The target was a putative thioesterase domain-containing protein from an unclassified Oleiphilus. Its binding site comprised two helical segments, together with nearby loop residues and a strand glutamate.

Target sequence: MTKHFTRSQHEIASRALQDFFMLNVPLARAAEISVHSYDGEKLVFKAPLEPNINDKGTAFGGSIYVLCVSTAWGMSSIKAQELGLDGELVVAKAEIEYLRPLNEDLHAEAVSPDEESLQHFKESFERHGKAVFELDVVANNSEGKACARFRGKYALLKRK

Starting binder sequence: MTKKEFLEELLKQVKKSKSETMRMYSTSLVEIGIELFEKDPEGFTIDDLIFLIRWLISIAYNLDKKVYKKFKKLLKEAKKQQ

The 82-residue minibinder faced this site with its second and third helices. All structures were computed, and effects on binding were estimated from the modelled interfaces rather than measured. Each round made one substitution in the parent, the best binder up to that point.

Round 1 tested Trp55Ser in binder helix 3, where the tryptophan lay against target Ala13, Ala16, Leu17, Ser77, Ile78 and Gln81. The substitution left the predicted hold on the target far looser than the parent's. Serine made only a hydrogen bond to target Gln81, while binder Ser58 lost its bond to that residue and binder Tyr25 its packing against target Ala16. Removing the indole probably emptied a largely nonpolar space between the target helices.

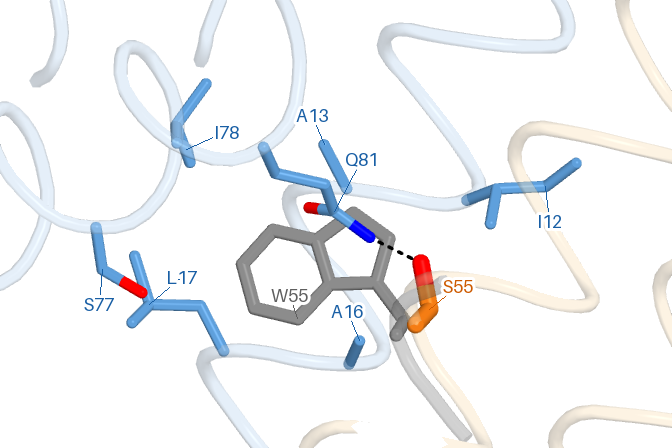
Trp55Ser is shown with the old side chain in gray, the new one in orange and target residues, including Ala13, Leu17, Ile78 and Gln81, in blue. Dashes in these pictures mark polar contacts in a single prediction; the description keeps to bonds found in a majority of the models.

In round 2, Trp55Ile replaced the same tryptophan with a branched aliphatic residue. Binding was predicted to deteriorate. Isoleucine reached only target Ala16 and Gln81, binder Ser58 switched from target Gln81 to Arg159, and binder Lys72 lost its salt bridge to target Asp86. Nonpolar character apparently made up for only part of the missing ring.

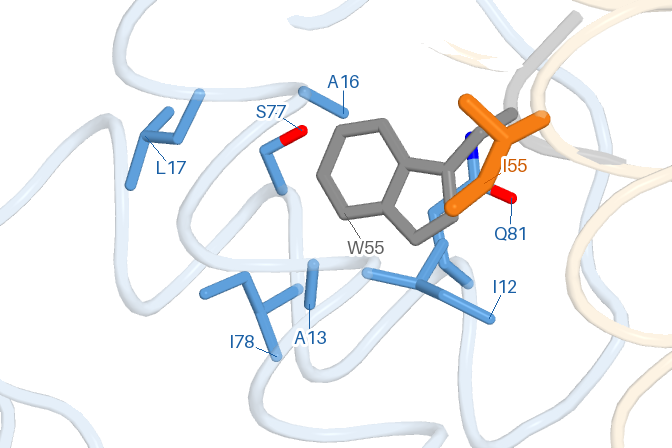
Trp55Ile is shown with target Ala16, Leu17, Ile78 and Gln81.

Round 3 introduced Tyr25Gln in binder helix 2. The tyrosine had contacted target Ala16, Asp19, Phe20 and Leu23, hydrogen bonding to the backbone of Ala16 and Phe20. The prediction was for better binding, and the variant became the parent. Glutamine stayed against target Asp19 and Leu23 and formed a hydrogen bond to target Asn24, while binder Leu29 and Trp55 gained contact with target Ile12. The slimmer amide may have let the helices settle more favorably.

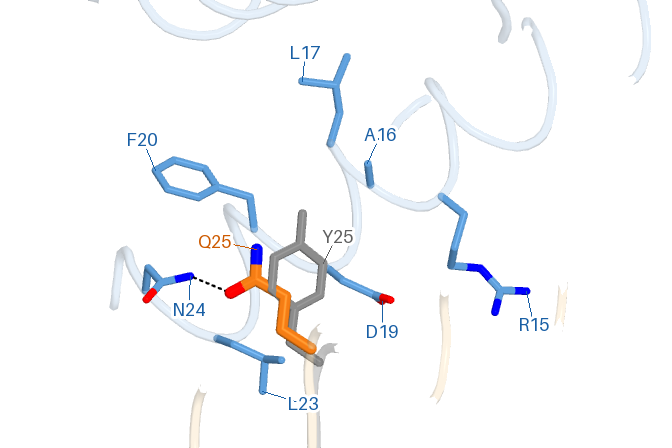
Tyr25Gln is shown with target Ala16, Asp19, Phe20, Leu23 and Asn24.

Round 4 examined Met24Gln, at a helix 2 methionine resting on target Leu23. Carrying it, the binder was essentially unchanged in predicted binding, and the parent was retained. Glutamine only grazed Leu23, suggesting that this contact contributed little.

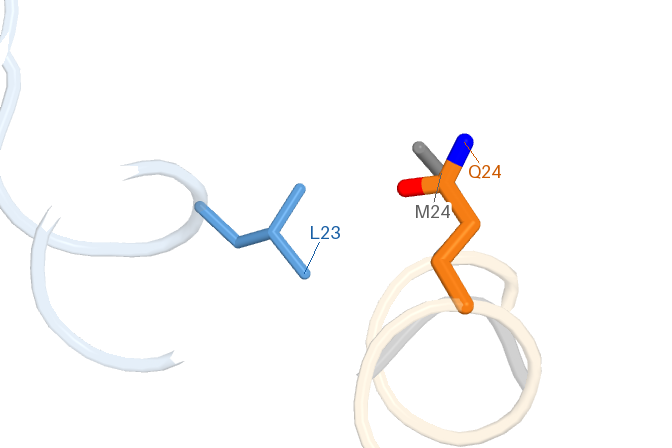
Met24Gln is shown beside target Leu23.

Round 5 tried Met24Ile at the same contact with target Leu23. The modelled hold stayed about as it was, and the methionine was kept. Isoleucine preserved the packing that glutamine had largely given up, so the position appeared tolerant of either chemistry.

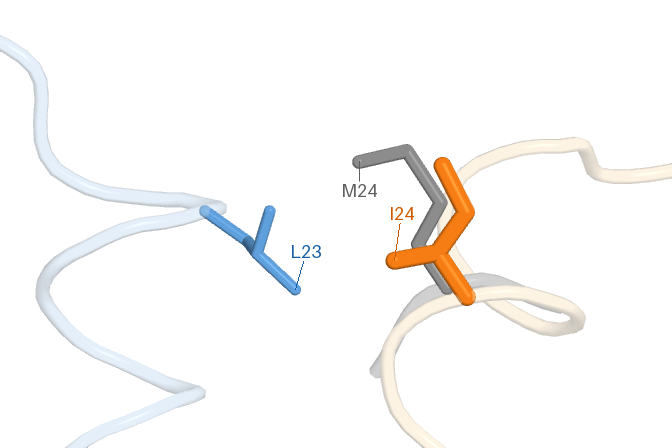
Met24Ile is shown beside target Leu23.

In round 6, Arg54Thr shortened a helix 3 side chain that lay against Gly84 in a target loop. Computed binding deteriorated. Threonine lost that contact and only brushed target Gln81, probably because it lacked the length to reach the loop.

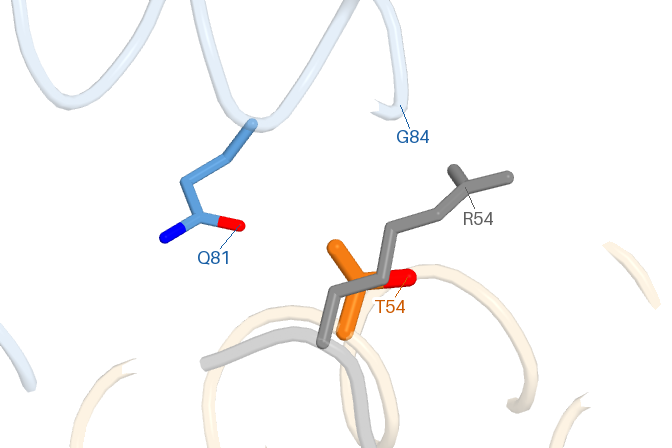
Arg54Thr is shown with target Gln81 and Gly84.

Round 7 tested Tyr61Glu in helix 3, where the parent's ring leaned on target Glu88 and Arg159. The predicted result was worse binding. Glutamate formed a salt bridge with target Arg159 but sat near the like charge of target Asp86, and binder Asn62 lost its hydrogen bond to target Glu88. The acidic surroundings and the loss of the ring may have outweighed the new ion pair.

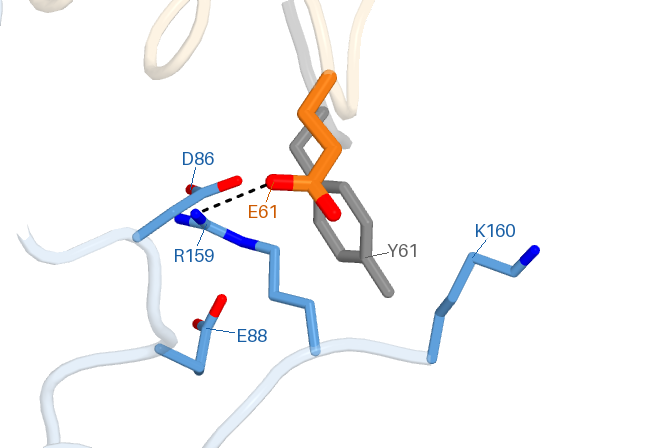
Tyr61Glu is shown with target Asp86, Glu88, Arg159 and Lys160.

Round 8 made Phe51Leu, at a helix 3 ring spanning target Gln9, Ile12, Ala13, Gln81 and Glu82. With it, the binder was impaired in predicted binding relative to the parent. Leucine retained only Gln9 and Gln81, and was probably too small to cover the surface between the target helices.

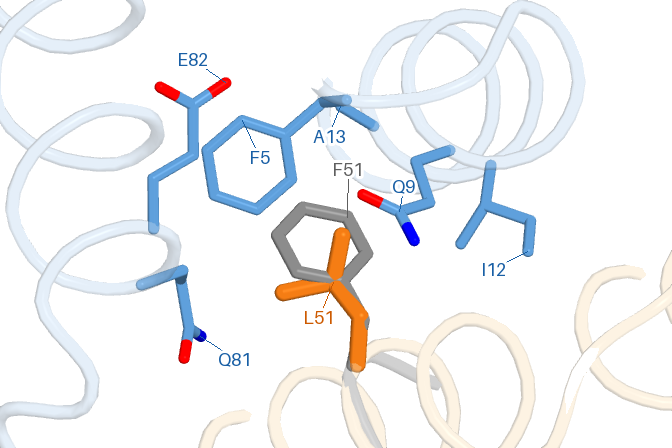
Phe51Leu is shown with target Gln9, Ile12, Ala13, Gln81 and Glu82.

In round 9, Leu29Arg replaced a helix 2 leucine seated against target Ile12, Arg15 and Ala16. This left the predicted hold far looser. The variant could not be placed reliably on the target, so no new contacts could be assigned. A long cationic side chain was plausibly ill suited to a nonpolar patch beside target Arg15.

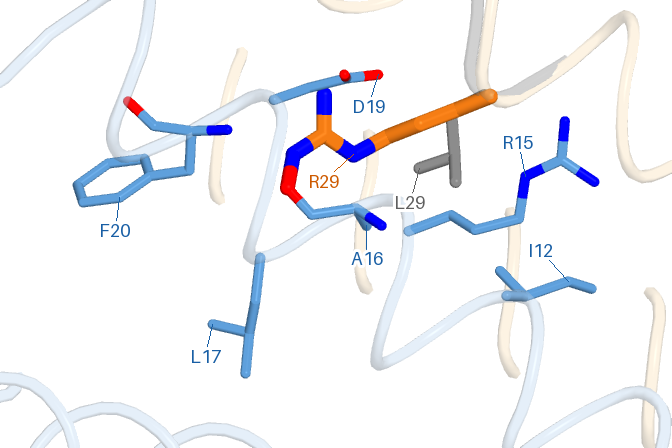
Leu29Arg is shown with target Ile12, Arg15 and Ala16.

Round 10 introduced Thr21Lys at a helix 2 position in marginal contact with target Asn24. Binding was predicted to persist about unchanged, and the substitution was not adopted. Lysine merely skimmed target Leu23 and Asn24, consistent with a peripheral position. Binder Ser28 lost its hydrogen bond to target Arg15 without evident cost.

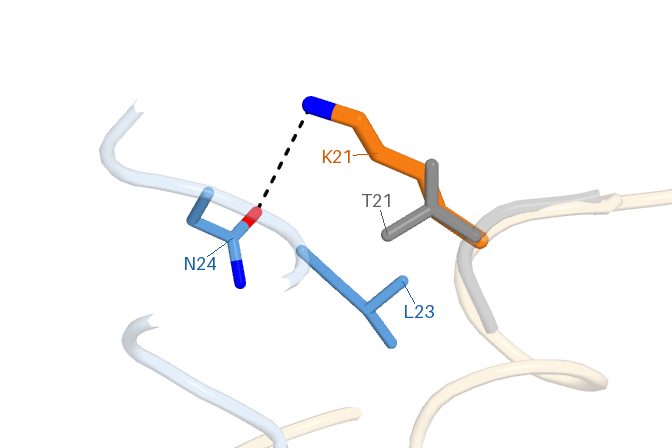
Thr21Lys is shown with target Leu23 and Asn24.

Round 11 returned, with Phe51Val, to the phenylalanine that bridged the target helices. The prediction was for worse binding than the parent's. Valine contacted target Gln9 alone, supporting the inference from leucine that this position needed a broad side chain.

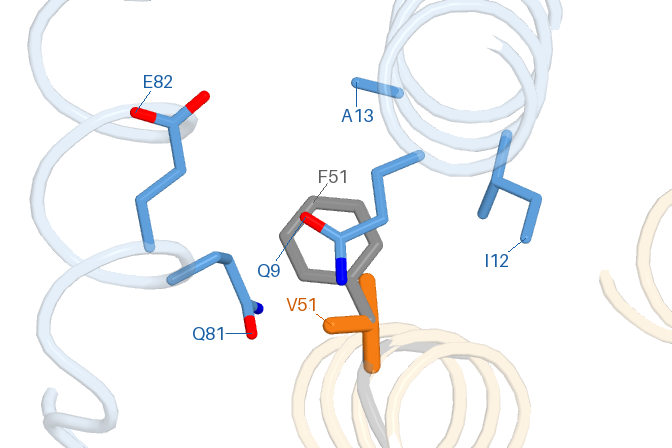
Phe51Val is shown with target Gln9, Ile12, Ala13, Gln81 and Glu82.

In round 12, Tyr61Gln put a neutral amide in place of the ring against target Glu88 and Arg159. The resulting binder was impaired in modelled binding. Glutamine lay along target Arg159 and hydrogen bonded to it, but the bond from binder Asn62 to target Glu88 again disappeared. Because neutral and acidic replacements both fell short, loss of the ring was the likelier shared cause.

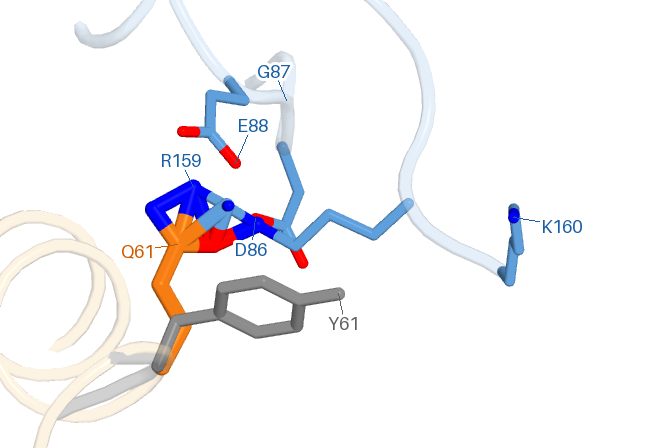
Tyr61Gln is shown with target Asp86, Glu88 and Arg159.

Round 13 tested Ile57Val, at a helix 3 residue that scarcely reached target Asp86. The substitution tightened the predicted hold and was carried forward alongside Tyr25Gln. Valine was equally marginal to Asp86, so its own contacts did not explain the gain. Elsewhere, binder Arg54 acquired a hydrogen bond to the backbone of target Gln81 and binder Trp55 lost contact with target Ile12, possibly reflecting a small shift of the helix.

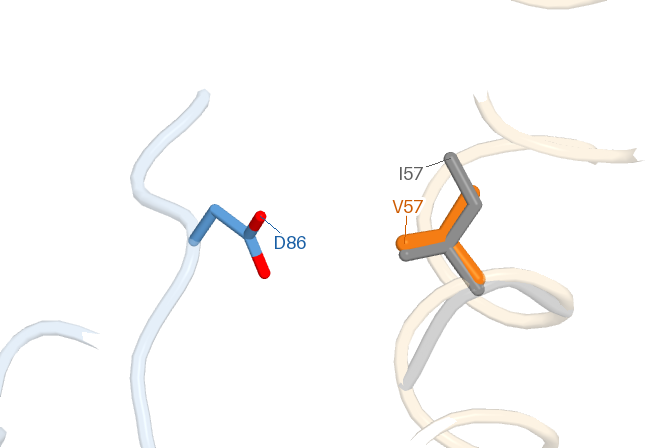
Ile57Val is shown beside target Asp86.

Round 14 made Thr21Pro, where the threonine now lightly touched target Leu23 and Asn24. Binding was expected to deteriorate relative to the new parent. Proline had no persistent target contact, although binder Trp55 regained target Ile12. The contacts offered no clear explanation; proline may have altered the backbone near the start of helix 2.

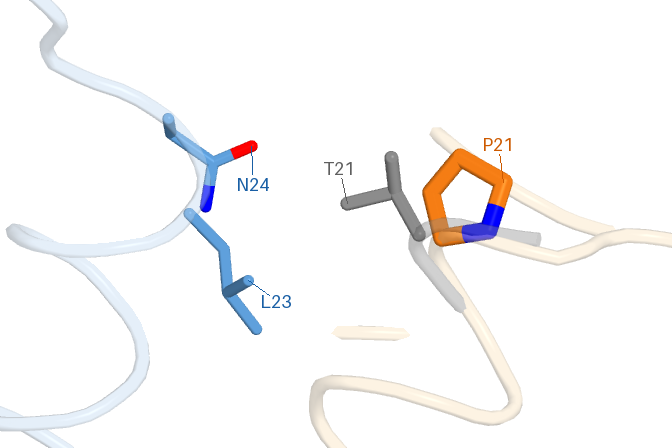
Thr21Pro is shown with target Leu23 and Asn24.

In round 15, Ile32Leu changed a helix 2 residue whose packing was confined to target Arg15. Predicted binding was better, and this variant became the parent. Leucine reached target Glu11 and Ile12 as well as Arg15, and binder Ser28 added a backbone hydrogen bond with target Arg15. Branching farther from the backbone probably spread the same nonpolar volume more effectively along the target helix.

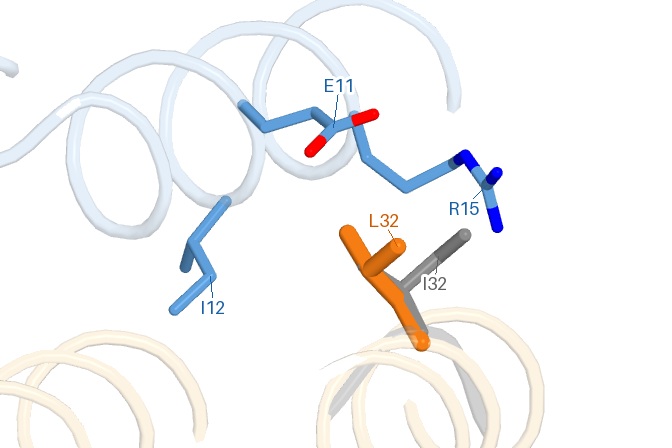
Ile32Leu is shown with target Glu11, Ile12 and Arg15.

Round 16 examined Phe51Tyr, adding a hydroxyl to the ring that covered target Gln9, Ile12, Ala13, Gln81 and Glu82. Carrying it, the binder was about unchanged in computed binding, and phenylalanine was kept. Tyrosine preserved all these contacts, suggesting that the aromatic ring mattered and the hydroxyl was simply tolerated.

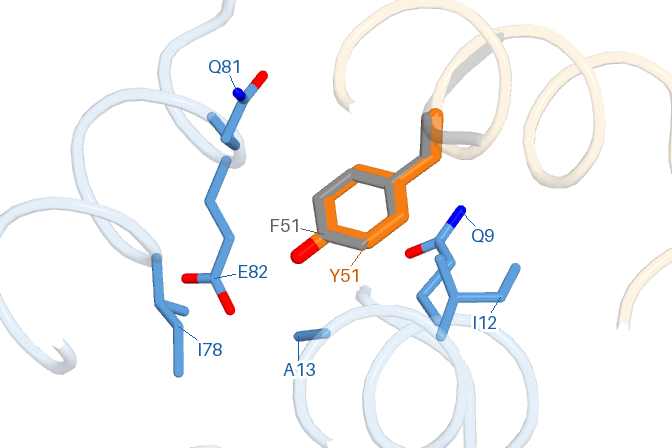
Phe51Tyr is shown with target Gln9, Ile12, Ala13, Gln81 and Glu82.

The best design overall was Tyr25Gln + Ile32Leu + Ile57Val. It was predicted to bind far better than the starting design, and its interface was modelled with confidence.

Final binder sequence: MTKKEFLEELLKQVKKSKSETMRMQSTSLVELGIELFEKDPEGFTIDDLIFLIRWLVSIAYNLDKKVYKKFKKLLKEAKKQQ

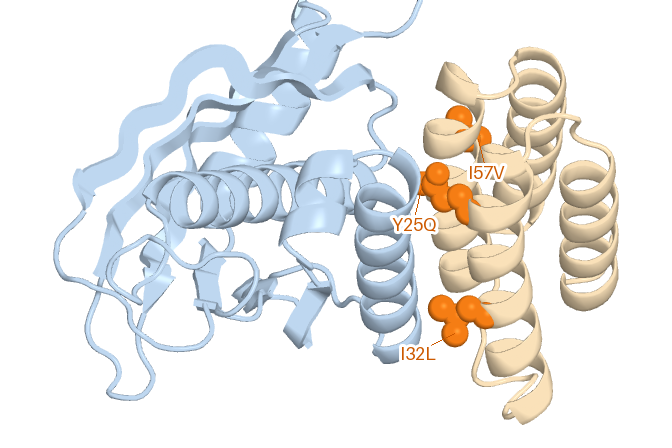
The final complex is shown with the target in pale blue, the binder in pale orange and the side chains from Tyr25Gln + Ile32Leu + Ile57Val as orange spheres.

Taken together, the predictions favored large aromatic residues on binder helix 3 to bridge the target helices: tryptophan at 55 and phenylalanine or tyrosine at 51. Nearby, they favored a long arginine at 54 against target Gln81 and Gly84, tyrosine at 61 against target Glu88 and Arg159, and valine over isoleucine at 57. On binder helix 2, they favored leucines at 29 and 32 against target Ile12 and Arg15, and glutamine at 25 within hydrogen-bonding reach of target Asn24. Binder Ser28, Asp48, Ser58, Asn62 and Lys72 supplied further polar contacts, and Leu36 and Leu52 further packing, although none was varied.

Binder position 24 accepted glutamine or isoleucine, and position 21 accepted lysine. The predictions argued against smaller, nonaromatic residues at 51 or 55, a short side chain at 54, arginine at 29, proline at 21, and exchanging the ring at 61 for a polar side chain, even one that gained a salt bridge or hydrogen bond.